Designing a minibinder against a Bacteroidales virulence protein

Let us begin with a phenylalanine: a broad, flat ring on one of the helices of our target, a virulence protein from Bacteroidales. We may be looking at just one domain of that protein.

Here is the target: MKLQIMLFNKNIIMEKGKLQIRIDSANNHIVECYLKNGSIWMDRHELCELFGCYMRDIDRCIEDIFTKKLLHVEDTCKYHIVAGGRRVSYDITAVNLTVIITMAFRLETTESQTLRLWFVEQVAKMRSFDILFPDIGENFRFN

And here is our 80-residue starting binder: NTIREALKALESILEPMASQSSSDMSDDELAFILEFLEALIAALRLLADDDDDGDEAAELLRKVRRVARRFRRYLRYRRR

That ring is the target's F105. The site around it is largely helical, with hydrophobic residues such as I101, F119 and V123, and includes loops carrying G38, S39 and L70. Every structure and every verdict on binding here comes from computation, not measurement. Each mutant is built on the current lead and compared with it. Our first lead, the starting design, has no reliably predicted placement on the target.

1. Together, A6R in the binder's first helix and E35D and A43G in its second are computed to be unfavorable. Neither lead nor mutant docks convincingly, so no contacts can explain the decline, and we keep the starting design.

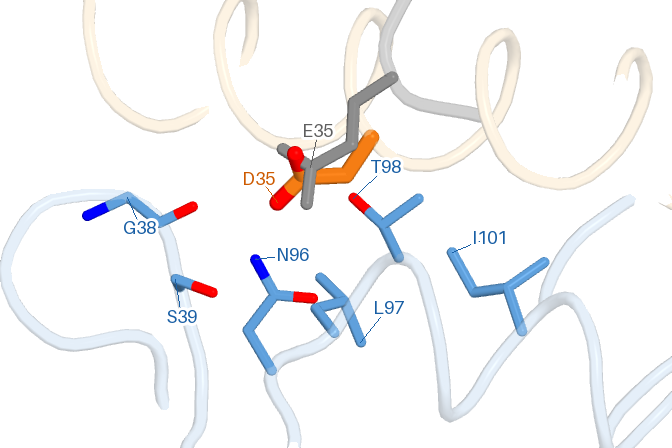
E35D near target G38, S39, L97 and T98, with the old side chain in gray, the new one in orange and target residues in blue. Dashes in these pictures mark polar contacts in a single prediction; the description keeps to bonds found in a majority of the models.

2. F36L, in the second helix, leaves predicted binding about the same. Leucine is smaller than phenylalanine but still hydrophobic; with the binder's placement still uncertain, we learn little about the position. The lead stands.

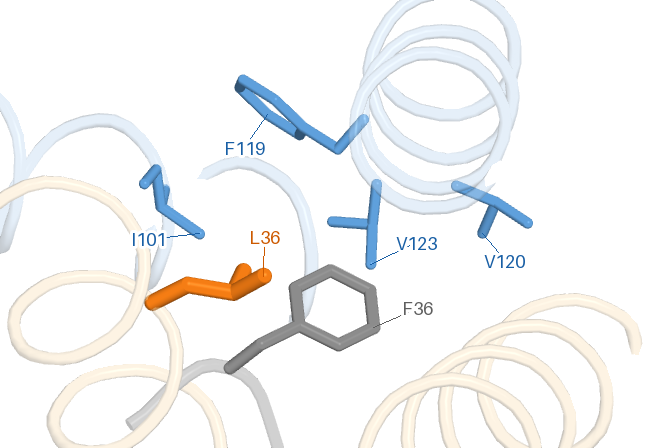
F36L with target I101, F119, V120 and V123.

3. With E35Q, the modelled interface improves dramatically. The binder now settles into a definite position, where Q35 hydrogen-bonds to the target's S39 and G38 backbone and rests against L97 and T98. Glutamine keeps glutamate's reach, drops its charge and can donate hydrogen bonds, which plausibly suits a partly enclosed polar spot. This becomes the current lead.

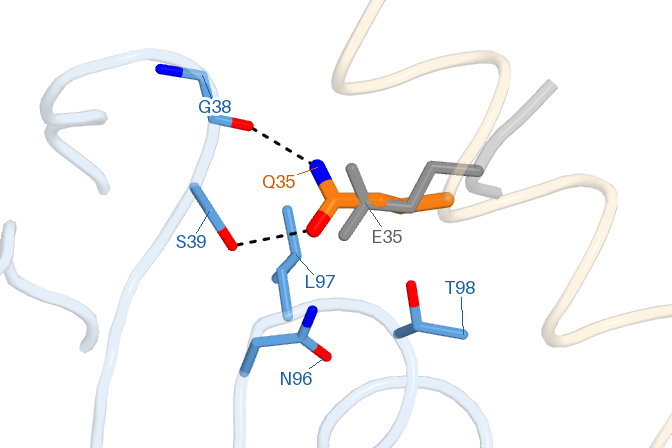
E35Q with target G38, S39, L97 and T98.

4. A39G is predicted to be advantageous. The alanine, midway along the second helix, touched target T98, I101 and T102; the glycine instead makes a backbone hydrogen bond to T102. Glycine usually costs a helix some stability, but here losing the methyl group probably allows a closer approach. We carry it forward.

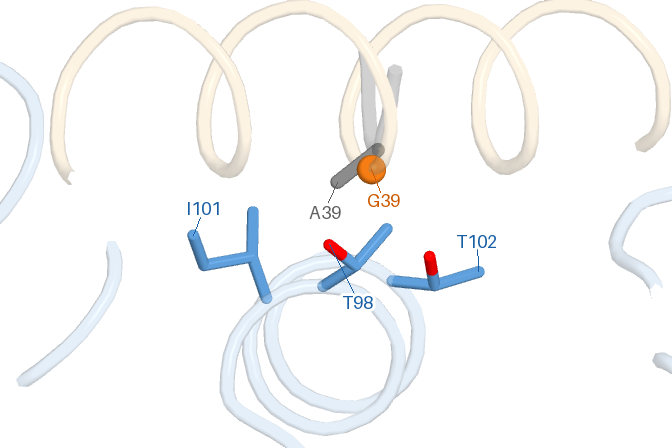
A39G with target T98, I101 and T102.

5. M17E, in the first helix, is predicted to be tolerated. Methionine lay against target V123 and R127, whereas glutamate finds no lasting partner. The binder shifts, and its D28 gains a hydrogen bond to the target's G38 backbone, perhaps offsetting the loss. The lead is unchanged.

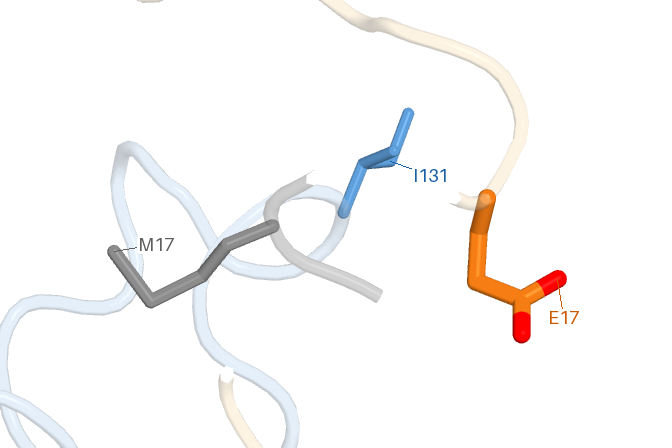
M17E with target I131, the old binder overlaid on the new pose.

6. F32L scores far below the current lead. This second-helix ring spanned target L35, L97, W118, F119, Q122, V123 and M126, and leucine retains only L35. The binder moves, gaining a contact from A6 to target F105 but losing one from E29 to target M126. In this lead, the ring appears to hold the arrangement in place, so it stays.

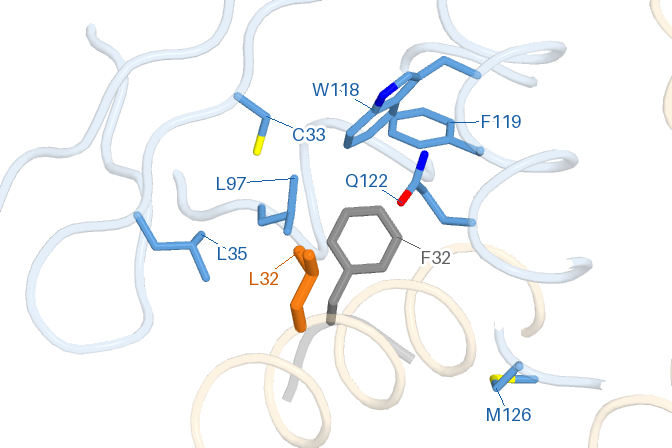
F32L with target L35, L97, W118, F119 and M126.

7. G39W is predicted to be severely damaging. Where the glycine backbone bonded to target T102, we now have the largest side chain, and the binder no longer docks reliably. The likely reason is lack of room. We keep glycine.

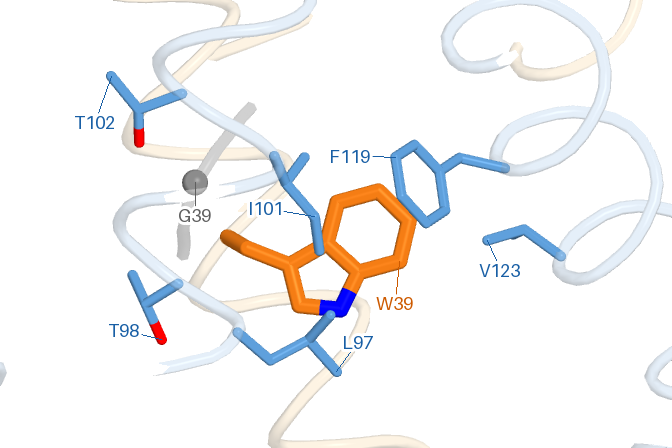
G39W with target T98, I101 and T102.

8. F36Q is computed to be strongly unfavorable. Phenylalanine lay among target I101, F105, F119 and V123; glutamine misses F105 and puts a polar amide among the rest, probably a poor match. The binder shifts, and its D28, A31 and F32 each lose a contact. A new bond from its R45 to the target's L70 backbone does not save the mutant.

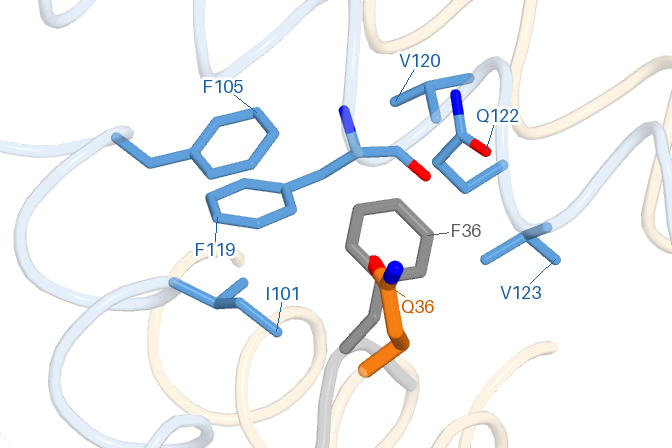
F36Q with target I101, F105, F119 and V123.

9. When we combine A9L, F36R and E38Q, the modelled interface deteriorates sharply. Binder L9 sits more fully against target V120, and Q38 only grazes target T98. R36 gives up the ring's hydrophobic contacts for a hydrogen bond to the target's Q122 backbone, and the binder moves. Putting a charge in that oily patch is my main suspect, though it is not tested alone. None is kept.

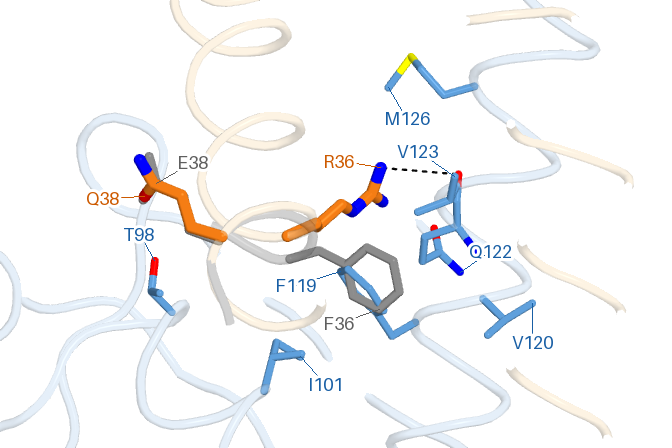
F36R and E38Q with target T98, I101, F119 and Q122.

10. F36L, now on a docked lead, is predicted to impair binding. Leucine keeps target I101 and F119 but loses F105 and V123, and binder F32 also loses V123. The binder's A9, L10 and L14 gain contacts, apparently too little to make up for the smaller side chain in this setting. The lead holds.

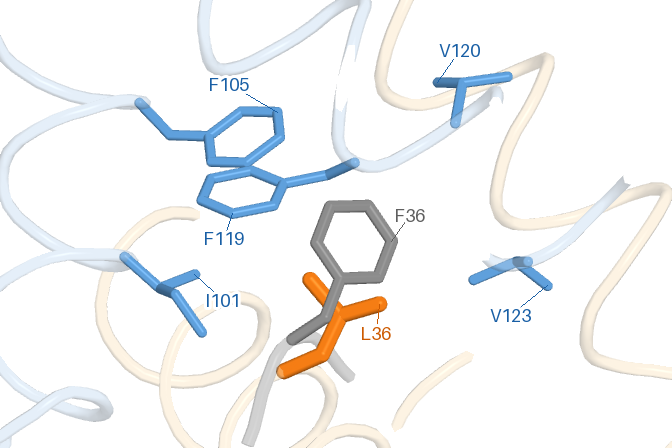
F36L with target I101, F105, F119 and V123.

11. P16Q makes little difference to predicted binding. This first-helix proline only brushed target R127, and glutamine makes no consistent contact, suggesting a peripheral position. Binder D28 and R45 gain hydrogen bonds to the backbone of target G38 and K69, without a net benefit. We keep the lead.

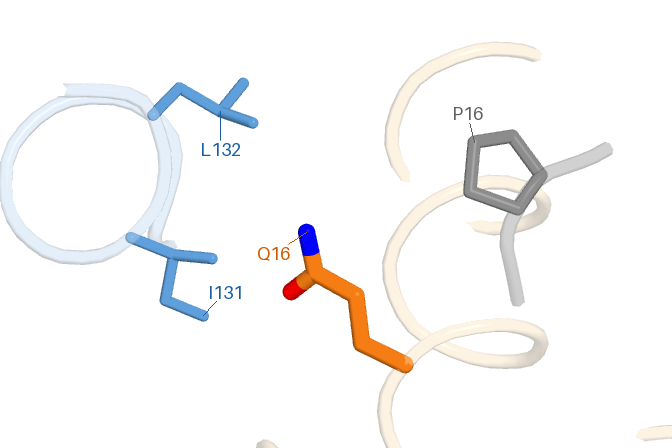
P16Q with target I131 and L132, the old binder overlaid on the new pose.

12. G39H scores far below the current lead. As with tryptophan, the binder loses its defined placement, and with it the bond to target T102. Two different rings fail and even alanine trails glycine, which points to size as the problem. Glycine remains.

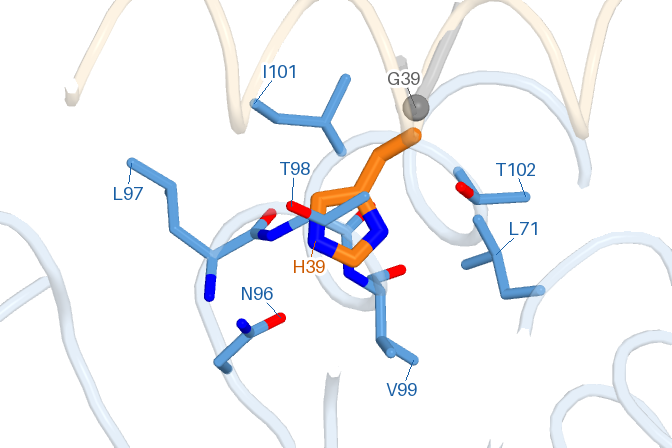
G39H with target T98, I101 and T102, the mutant overlaid on the earlier design's pose.

13. L10Y, S19E and Q35D together are predicted to be highly damaging. Binder Y10 still touches target V120, and position 19 still has no steady partner. D35 bonds to target T98 but loses glutamine's bonds to G38 and S39, and the binder shifts. An acid at 35 looks unsuitable, as it did with glutamate, although the other mutations may contribute. The lead stands.

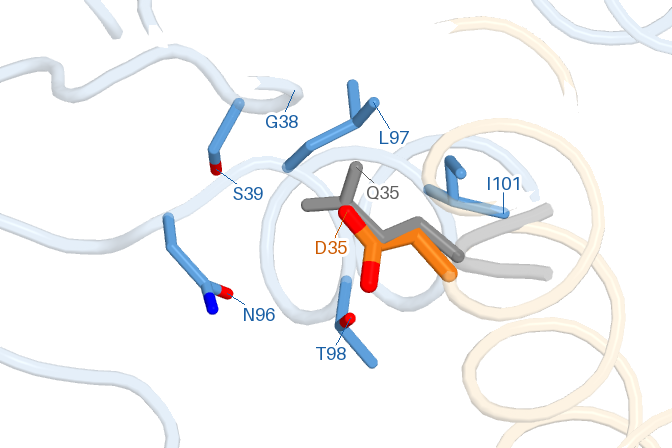
Q35D with target G38, S39, L97 and T98.

14. The combination of F36L, L40M and L75Y is predicted to improve binding. Binder L36 touches target I101, F105 and F119, M40 meets F105 as leucine did, and position 75, in the third helix, still makes no lasting contact. Binder L10 gains F105 and F119 and A9 gains V120, while F32 loses Q122 and V123 and G39 loses its hydrogen bond. F36L alone was unfavorable, so its companions seem to matter, perhaps through repacking around target F105, but we cannot credit either one. All three enter the new lead.

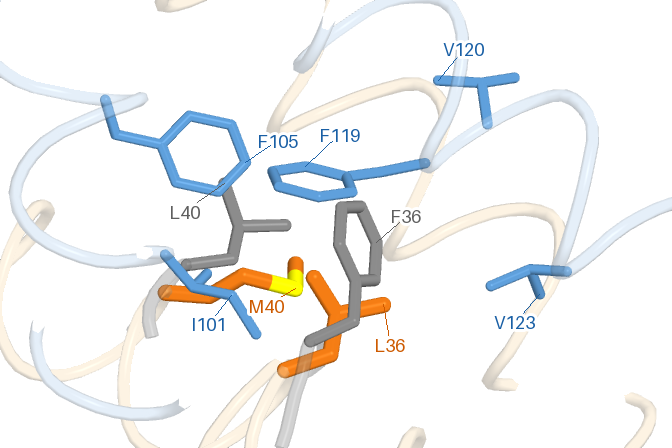
F36L and L40M with target I101, F105 and F119.

15. I3K scores level with the current lead. Near the start of the first helix, lysine keeps isoleucine's contacts with target F105 and R116, and adds hydrogen bonds to the F105 and R106 backbone and a salt bridge to E108. Binder A6, L10 and F32 each lose a contact, which may cancel the gain. It is not adopted.

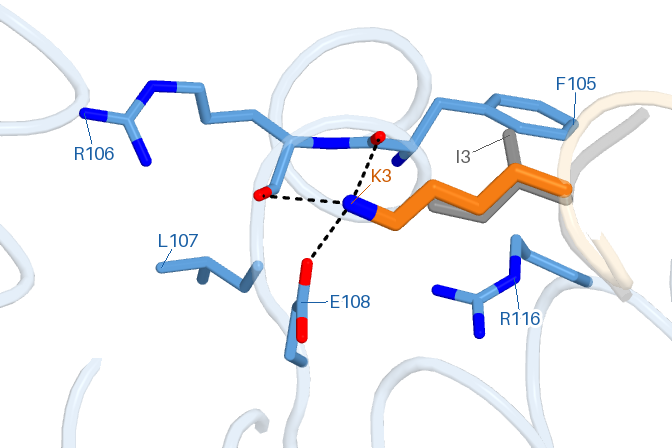
I3K with target F105, R106, E108 and R116.

16. A43G is computed to be very unfavorable. Alanine's methyl group rested on target F105, while glycine hardly reaches F105 or T102. The binder shifts, with I3 and L7 losing F105 and L10 losing F119, despite new contacts elsewhere. Unlike at 39, the methyl probably fills useful space, and it may steady the second helix too. Alanine stays.

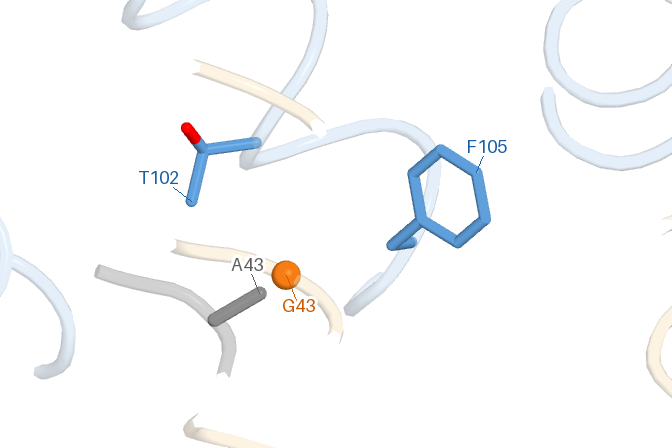
A43G with target T102 and F105.

17. R45K, later in the second helix, is predicted to be neutral. Lysine preserves the positive charge and the contact with target L70 but loses arginine's hydrogen bond to the K69 backbone. That bond seems dispensable, and the lead is unchanged.

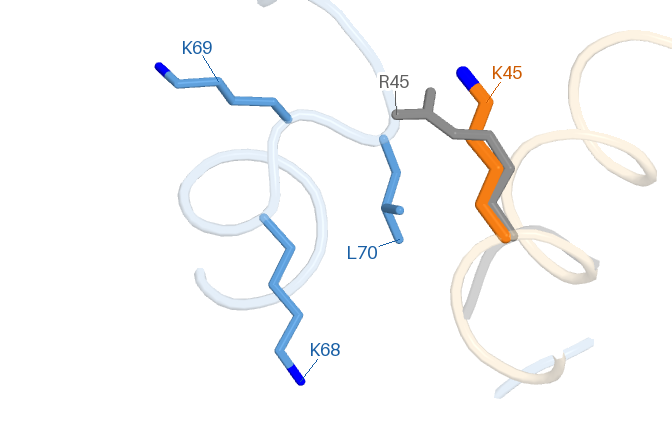
R45K with target K68, K69 and L70.

18. F32L, on this newer lead, is predicted to be tolerated. The ring lay against target L97, W118, F119 and M126; leucine only skims L97, F119 and M126, and binder M40 and A43 lose target F105. The contacts do not explain why this costs so little. Compared with mutant 6, the repacked interface may simply depend less on the ring. We retain F32.

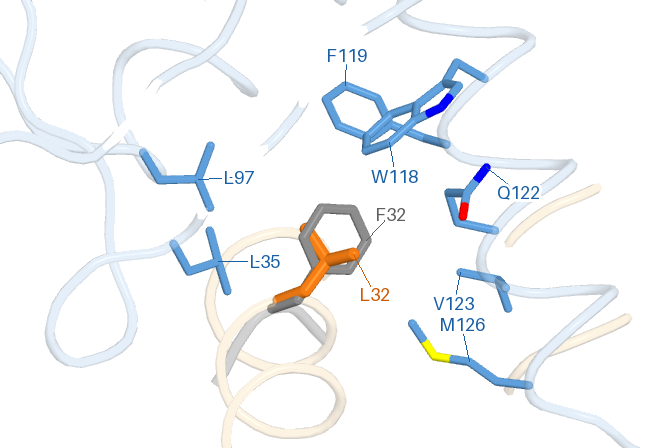
F32L with target L97, W118, F119 and M126.

19. With I13V, M40L and A42P, the modelled interface deteriorates greatly. Binder V13 adds target V120 to V123 and A124, and L40 adds I101 to F105. P42 keeps target L71 but loses alanine's contacts with L70 and T102. The binder shifts, and its L10, L14 and Q35 each lose a contact. Proline plausibly distorts the second helix, but this mutant cannot separate the causes, and none is kept.

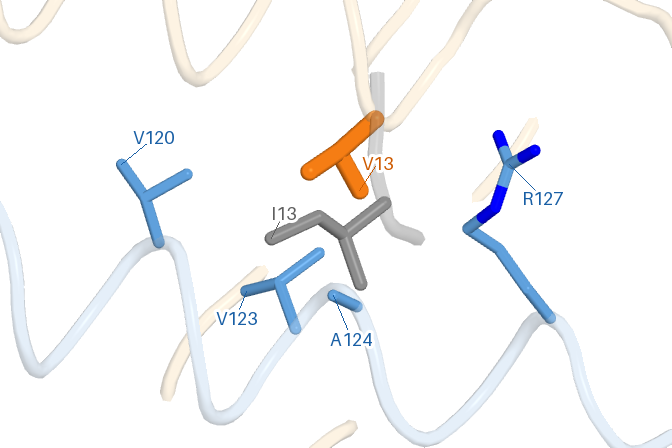
I13V with target V120, V123, A124 and R127, the old binder overlaid on the new pose.

Our best design is therefore mutant 14, carrying E35Q, F36L, A39G, L40M and L75Y. It has a confidently modelled interface and scores far above the start.

Its sequence is: NTIREALKALESILEPMASQSSSDMSDDELAFILQLLEGMIAALRLLADDDDDGDEAAELLRKVRRVARRFRRYYRYRRR

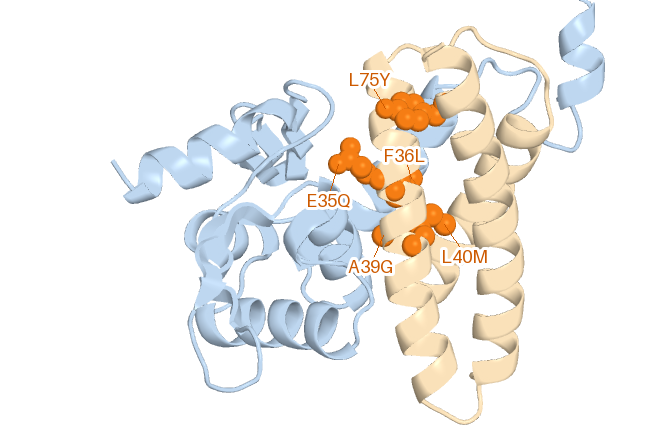
The final complex, with the target in pale blue, the binder in pale orange and side chains that differ from the start as orange spheres.

So what does this target want? The predictions favor two binder helices covering its hydrophobic face. Target F105 gathers the binder's I3, L7, L10, L36, M40 and A43, while binder L10 and I13 cover target V123. Binder position 36 should be hydrophobic: phenylalanine is preferred to leucine as a lone choice, but leucine serves alongside M40 and Y75. At binder 32, an aromatic ring facing target W118, F119 and M126 is the safer option, although its importance depends on the rest of the design.

The models also favor glutamine at binder 35, bonding to target G38 and S39, glycine at 39 where space seems tight, and alanine at 43. Binder positions 3, 16, 17 and 45 each accept the substitution tried, and extra polar contacts alone do not guarantee better predicted binding. The predictions argue against bulk at 39, glycine at 43, an acid at 35 and a polar or charged side chain at 36, and, less certainly, against proline at 42.